Biochemist: The target is an unannotated protein from an Actinomycetes bacterium, or possibly one domain of it: MELEGTATVEQLIARYAHAIDDRRFDDAGRLFATDARLVVGRHTFDGRDAIVATMLAAAASSEPGKHICTNIDAEVDGMHATVASDFVMIASNRTVSSAGRYLDQLICTNGRWQFQQRQIVVTIK

The starting nanobody, numbered sequentially, is: QVQLVESGGGLVQAGGSLRLSCAASGSLDGVFLRGWYRQAPGKQRELVAAIVNGDKIVYADSVKGRFTLSRDNAKNTVYLQMNSLKPEDTAVYYCNVLMSRMYWGQGTQVTVSS

The predicted pose of the binder on its target:
Amino acid sequence: MELEGTATVEQLIARYAHAIDDRRFDDAGRLFATDARLVVGRHTFDGRDAIVATMLAAAASSEPGKHICTNIDAEVDGMHATVASDFVMIASNRTVSSAGRYLDQLICTNGRWQFQQRQIVVTIK
Amino acid sequence: QVQLVESGGGLVQAGGSLRLSCAASGSLDGVFLRGWYRQAPGKQRELVAAIVNGDKIVYADSVKGRFTLSRDNAKNTVYLQMNSLKPEDTAVYYCNVLMSRMYWGQGTQVTVSS
């Protein structure tokens, strides 16, 4: 039971990375609740449409690469979860272009986990 | 509250040019992204060009070299100069601003005939 919840959380994080890297931004947006929040530094973006717009802007201003997400520390409590995980962005020239932490608040609705909030903390750039 | 008013759309023959304008009213303090999206019938809305984080301009690959985004801060207006237009550029063009939320104009039709 707990492993199923954690595995579902890990699938959500993996799906995000795949969708972003594949530039499937509508798919990435659907991983967020419609009223979700994204926090990056001092910026807060409210709602799925705003979040997708930040993904489009980031992709248009950077080269393709790979997000590697690991060190997933999830605590599931009923239909809510908090997750701390690490990311490494590998650029197309095979260097690490950034690394940091995702701090996530997840909600489960109708058996589906979504981001209610994601905070991106860049620690190495 | 931010309101956006687009102008400059219309009908043009392939190879022609159009210049779109988007005047903003209200405060743009804290703006993260300001620019243009477009949506052709049956397709998803896509980014065309935007000023990101105050000074970086990005373009979709399909318009690079043909479209130029510029701004006039005194008039609180952004412009999209569209040159060498193709029938594939036919769409409703939307001005947008992203702060904490998305703000959209009502859209202006651009039609490029062959």

Structural biologist: Every structure and outcome here comes from computational prediction, with no measurement of binding.

Biochemist: Is the L98T mutant predicted to bind the target worse?

Structural biologist: Yes, far worse. Leu98, in the binder's CDR3, rests against the target's Phe45 and Ala50, and with threonine no reliable binding pose emerges. A shorter, more polar side chain probably covers that hydrophobic patch poorly. The starting design remains the current lead.

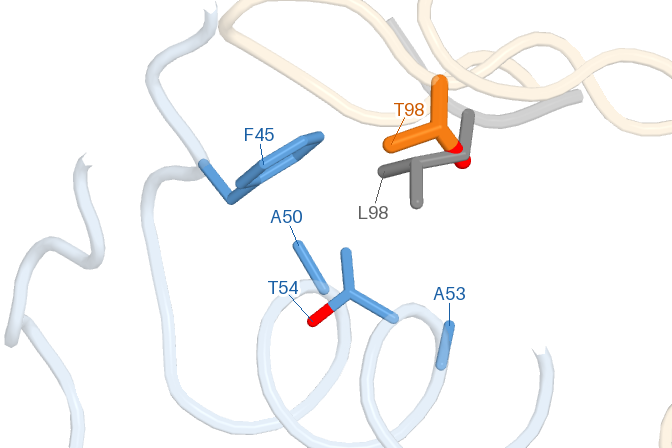
L98T near the target's Phe45, Ala50, Ala53 and Thr54, with the old side chain gray, the new one orange and target residues blue. Here and below, any dashes link polar atoms that lie close in one sampled model; the description keeps to bonds found in a majority of the models.

Biochemist: Is L33T+L98I likely to strengthen binding?

Structural biologist: No, it is predicted to weaken it. Leu33, in CDR1, only grazes the target's Ala53 and Ala57, and the mutant has no dependable pose. Isoleucine keeps position 98 hydrophobic but branches closer to the backbone, so shape may matter there, though either replacement could be responsible.

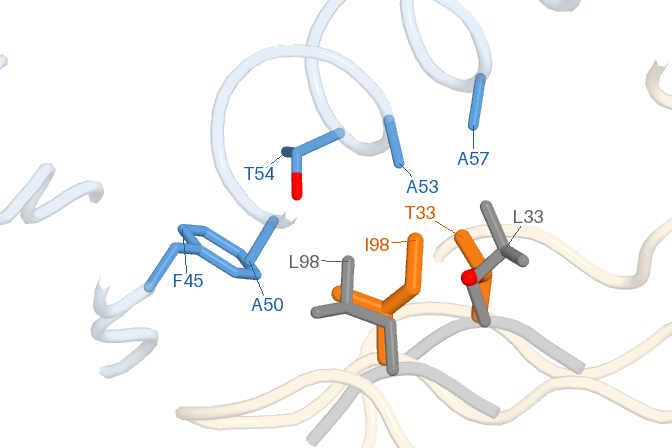
L33T+L98I near the target's Phe45, Ala50, Ala53 and Ala57.

Biochemist: Would the S100T mutant be a stronger or a weaker candidate?

Structural biologist: Neither; it is predicted to be equivalent. The backbone of the binder's Ser100, in CDR3, hydrogen-bonds to the backbone of Asp46 on a target strand. Threonine keeps that bond and adds some packing against Asp46, without evident benefit, so serine stays.

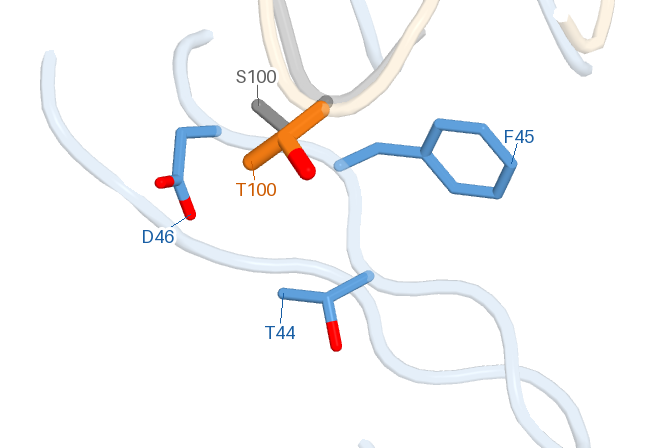
S100T beside the target's Thr44, Phe45 and Asp46.

Biochemist: Claim: S100W+R101H and the current lead bind about equally. True or false?

Structural biologist: False; the mutant is predicted to bind far worse. In the current lead, Ser100 makes its backbone bond and Arg101 leans on the target's Asp46, but the mutant cannot be placed with confidence. Tryptophan may crowd the strand, or losing a positive charge near an aspartate may hurt.

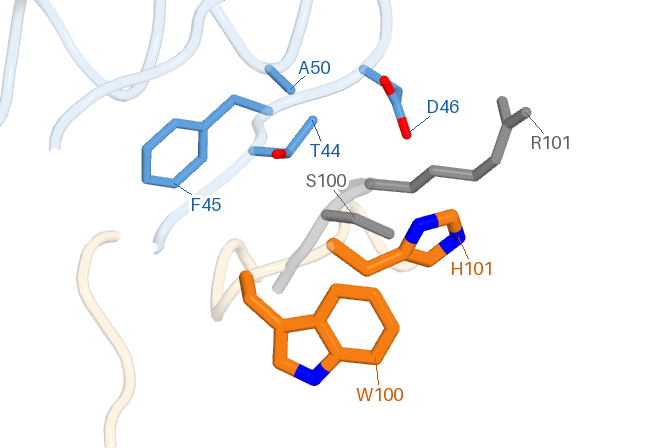
S100W+R101H near the target's Thr44, Phe45, Asp46 and Ala50.

Biochemist: How does L33Y+V58P alter the way the binder recognises the target?

Structural biologist: Predicted recognition worsens sharply. The binder's Leu33 has little contact to lose, while Val58, in CDR2, lies against the target's Ala60 and Ser61. The mutant has no convincing pose. Proline could distort the backbone and tyrosine could be too bulky; this pair cannot separate those possibilities.

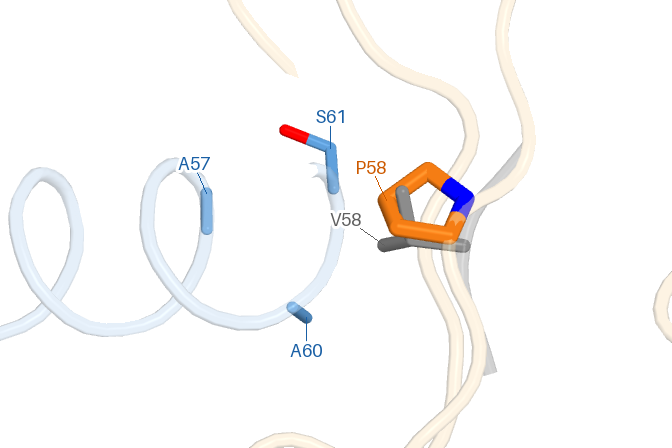
V58P near the target's Ala57, Ala60 and Ser61.

Biochemist: Is I57L+V58I expected to bind worse?

Structural biologist: No, better, and it becomes the current lead. The binder's position 57 has no consistent target contact with either side chain. Next door, Ile58 keeps valine's contact with the target's Ala60 but loses the one with Ser61. These contacts don't explain the gain, and neither replacement can take the credit alone.

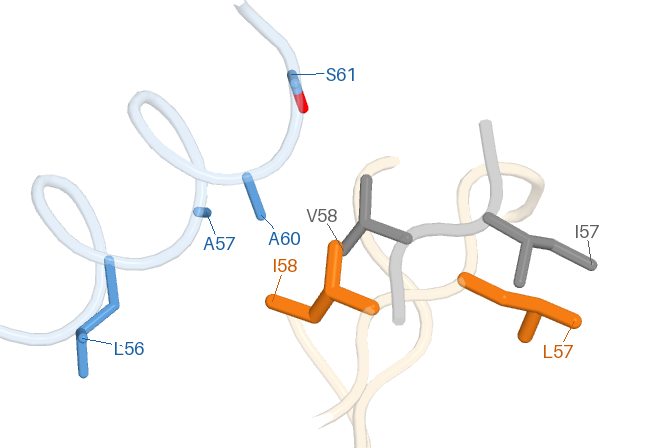
I57L+V58I near the target's Leu56, Ala57, Ala60 and Ser61.

Biochemist: Is F32L+L98P likely to strengthen binding?

Structural biologist: No, the prediction is much weaker binding. Phe32, in CDR1, lies across the target's Phe45, Thr54 and Ala57, and Leu98 also meets Phe45. The mutant has no trustworthy pose, plausibly because both side chains covering that target ring shrink at once.

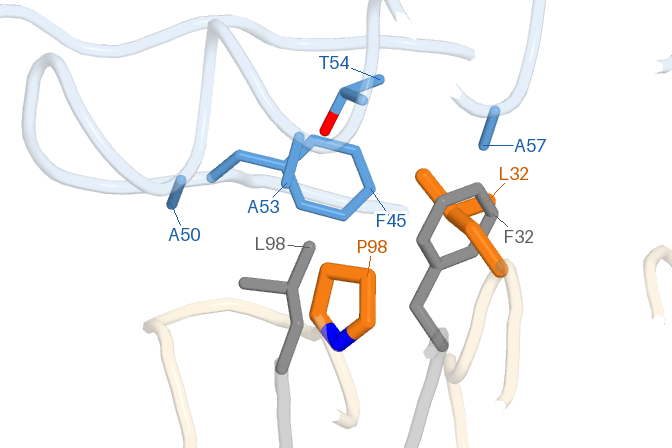
F32L+L98P near the target's Phe45, Ala50, Ala53, Thr54 and Ala57.

Biochemist: Would F32M+I58S be a stronger or a weaker candidate?

Structural biologist: Far weaker, by prediction. A flexible chain replaces the binder's ring against the target's Phe45, and a small polar serine replaces the isoleucine against Ala60. No credible pose remains. Either could undermine hydrophobic packing.

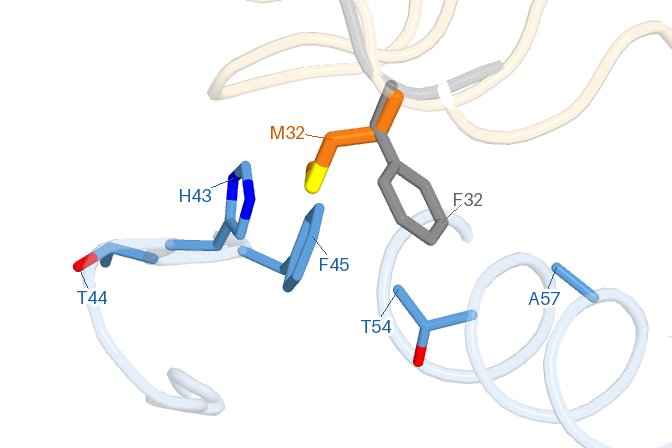
F32M near the target's His43, Phe45, Thr54 and Ala57, with the mutant laid onto the earlier design's pose.

Biochemist: Claim: V52I+S100T and the current lead bind about equally. True or false?

Structural biologist: True, as modelled. Ile52, in CDR2, touches the target's Ala57 just as valine does. Thr100 keeps the backbone bond to Asp46 and packs against it, and the framework's Trp104 gains a hydrogen bond to the target's Asp49. The added contacts bring no clear advantage, so neither replacement is kept.

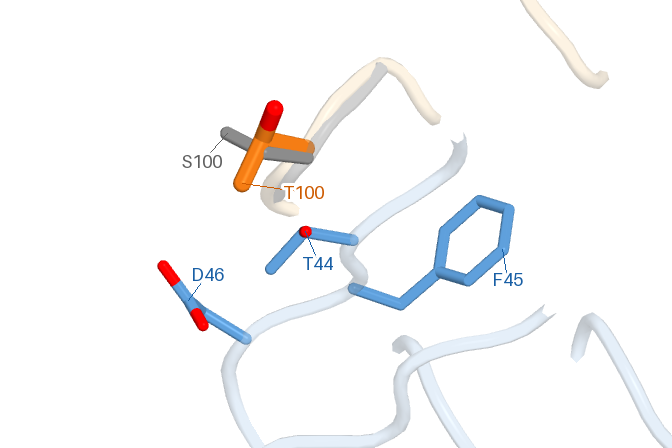
S100T next to the target's Thr44, Phe45 and Asp46.

Biochemist: How does S100P+M102I alter recognition?

Structural biologist: Predicted recognition improves, making this the current lead. Pro100 retains the backbone bond to the target's Asp46 and may stiffen CDR3. In the same loop, Ile102 keeps methionine's contacts with Asp49 and Ala50 but not Ala53.

The pose also shifts. The binder's Phe32 leaves Thr54 and Ala57 for His43, and its Val52 leaves Ala57. Tyr37, in the framework, now rests on the target's Ala53 and hydrogen-bonds to its backbone. This new seating may explain the gain, but which replacement drives it is unclear.

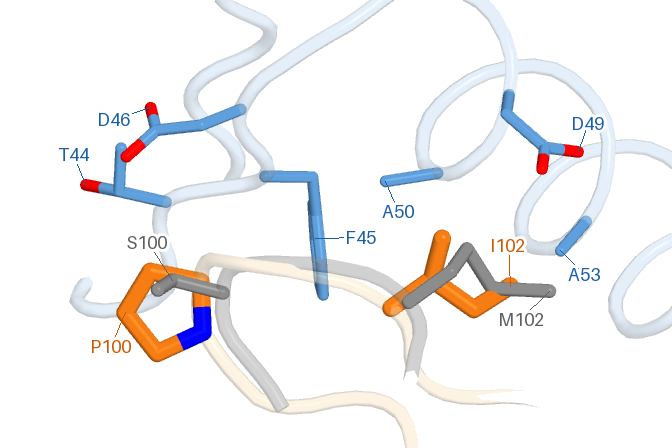
S100P+M102I near the target's Phe45, Asp46, Asp49, Ala50 and Ala53.

Biochemist: Is F32L alone expected to bind worse?

Structural biologist: Yes, far worse. Leucine still reaches the target's Phe45 but loses His43, and the binder moves. Its Tyr37 loses the hydrogen bond and its packing on Ala53 and Leu56. The binder's Gln44, Leu47 and Val52 find contacts with Arg30, Leu56 and Ala57 respectively, apparently without compensating. The phenylalanine ring seems to help seat the whole interface.

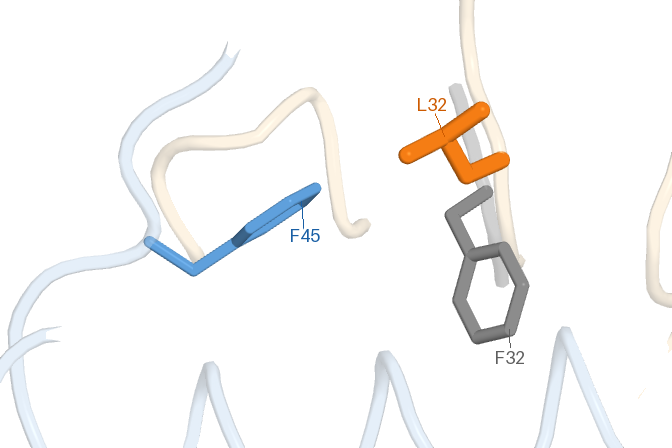
F32L beside the target's Phe45, with the old binder laid onto the new pose.

Biochemist: Is N53R likely to strengthen binding?

Structural biologist: No, it is expected to weaken it. Asn53, in CDR2, hydrogen-bonds to the target's His43, which arginine merely brushes. The binder's Gln44 also loses contact with Leu56. A short amide probably fits this spot better than a long, charged chain.

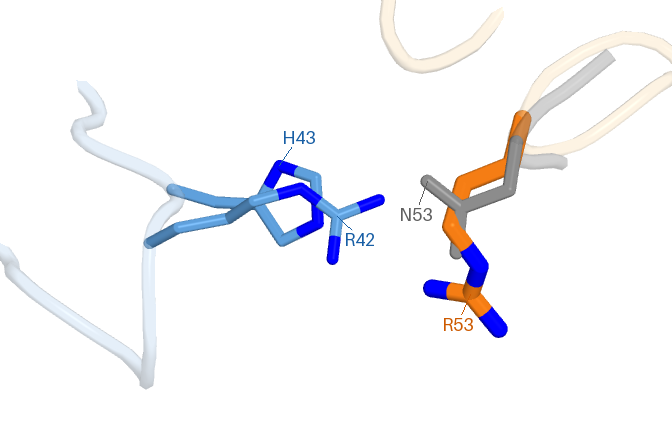
N53R near the target's Arg42 and His43.

Biochemist: Would the I102A mutant be a stronger or a weaker candidate?

Structural biologist: Stronger, the prediction suggests, and it becomes the current lead. Alanine still touches the target's Asp49 and Ala50, while its binder neighbours gain packing: Leu98 on Ala53, Pro100 on Asp46 and Trp104 on Asp49. A smaller side chain may let CDR3 settle closer to the target helix.

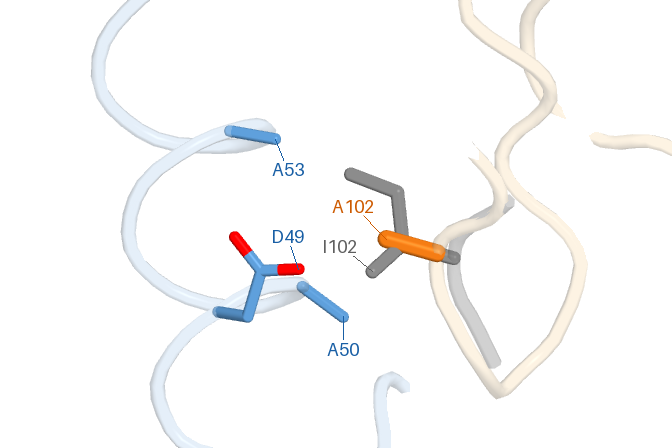
I102A near the target's Asp49, Ala50 and Ala53.

Biochemist: Claim: F32L+R101A and the current lead bind about equally. True or false?

Structural biologist: False; the mutant's predicted binding is far worse, with no reliable pose. In the current lead, Phe32 spans the target's His43 and Phe45, whereas Arg101 only skims Asp46 and Ala50. F32L is already damaging alone, so this says little about the arginine.

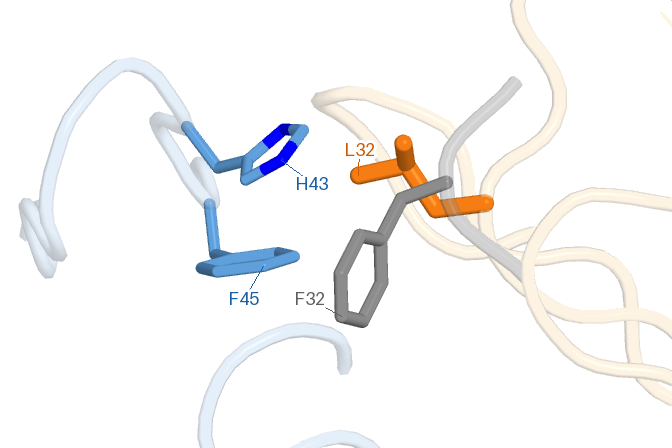
F32L near the target's His43 and Phe45.

Biochemist: How does P100K alter recognition?

Structural biologist: Predicted recognition is essentially unchanged. Lysine keeps the backbone bond to the target's Asp46 but loses proline's packing there, and no salt bridge appears. The binder's Tyr37 and Trp104 also lose packing on Ala53 and Asp49. Proline stays, though the backbone bond seems to matter more than this side chain.

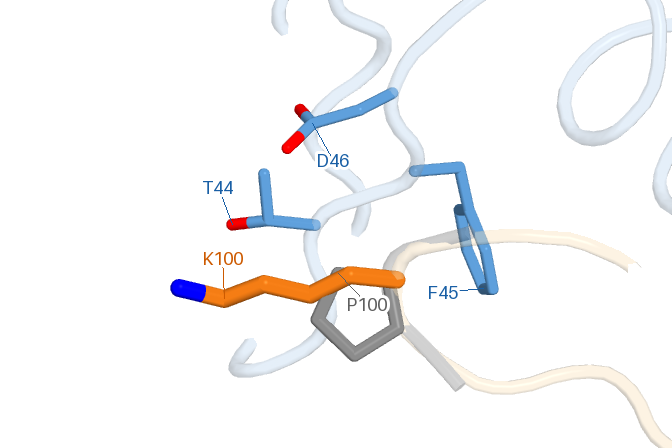
P100K beside the target's Thr44, Phe45 and Asp46.

Biochemist: With Ala102 in place, is F32L alone expected to bind worse?

Structural biologist: Yes, far worse. Leucine again keeps the target's Phe45 and loses His43. The binder's Gln44 gives up its hydrogen bond to the Arg23 backbone and its packing on Phe25 and Leu56, touching Arg24 instead. Even a new salt bridge from the binder's Arg45 to the target's Asp26 does not appear to offset this.

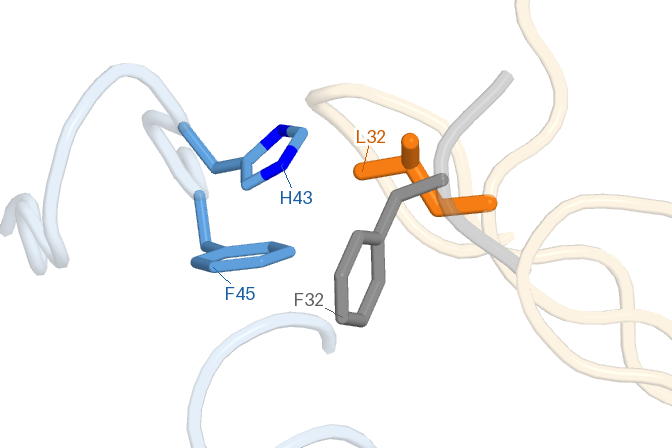
F32L beside the target's His43 and Phe45.

Biochemist: Is F32Y+L98P likely to strengthen binding?

Structural biologist: No, it is predicted to weaken it greatly. In the current lead, Phe32 meets the target's His43 and Phe45, and Leu98 covers Ala50 and Ala53; the mutant has no dependable pose. Tyrosine keeps a ring but adds a hydroxyl, while proline shortens the side chain and constrains CDR3. Either could be at fault.

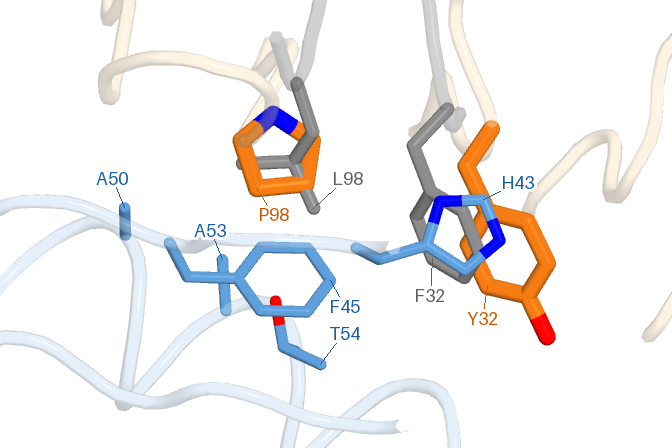
F32Y+L98P near the target's His43, Phe45, Ala50, Ala53 and Thr54.

Biochemist: Which design comes out best overall?

Structural biologist: The one carrying I57L+V58I+S100P+M102A, with position 102 changed by way of isoleucine. It is predicted to bind far better than the starting design, with a confidently modelled interface. Its sequence is: QVQLVESGGGLVQAGGSLRLSCAASGSLDGVFLRGWYRQAPGKQRELVAAIVNGDKLIYADSVKGRFTLSRDNAKNTVYLQMNSLKPEDTAVYYCNVLMPRAYWGQGTQVTVSS

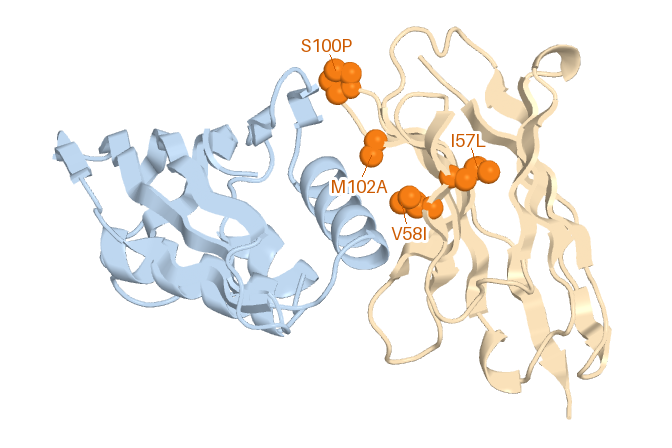
The whole final complex, with the target pale blue, the binder pale orange and side chains that differ from the start as orange spheres.

Biochemist: So what does this target want from a binder?

Structural biologist: The predictions favor hydrophobic cover for its strand and alanine-rich helix, secured by hydrogen bonds. They favor phenylalanine at binder position 32, against the target's His43 and Phe45, leucine at 98, over Ala50 and Ala53, and asparagine at 53, bonding to His43. Position 100 keeps its backbone bond to Asp46 with serine, threonine, proline or lysine. At 102, alanine does better than isoleucine. Leu57 and Ile58 are favored as a pair, for reasons the contacts leave open.

The framework carries much of the modelled interface too. Tyr37 bonds to the target's Ala53 backbone, Gln44 to the backbone of Arg23 and Phe25, and Trp104 to Asp49, while Arg45 rests on Leu56 and Leu47 on Ala57 and Ala60.

The predictions argue most directly against leucine at binder position 32, threonine at 98 and arginine at 53. Other replacements at 32 and 98, those at 33 and 101, tryptophan at 100, and proline or serine at 58 fare poorly only as parts of pairs, so their individual effects remain uncertain.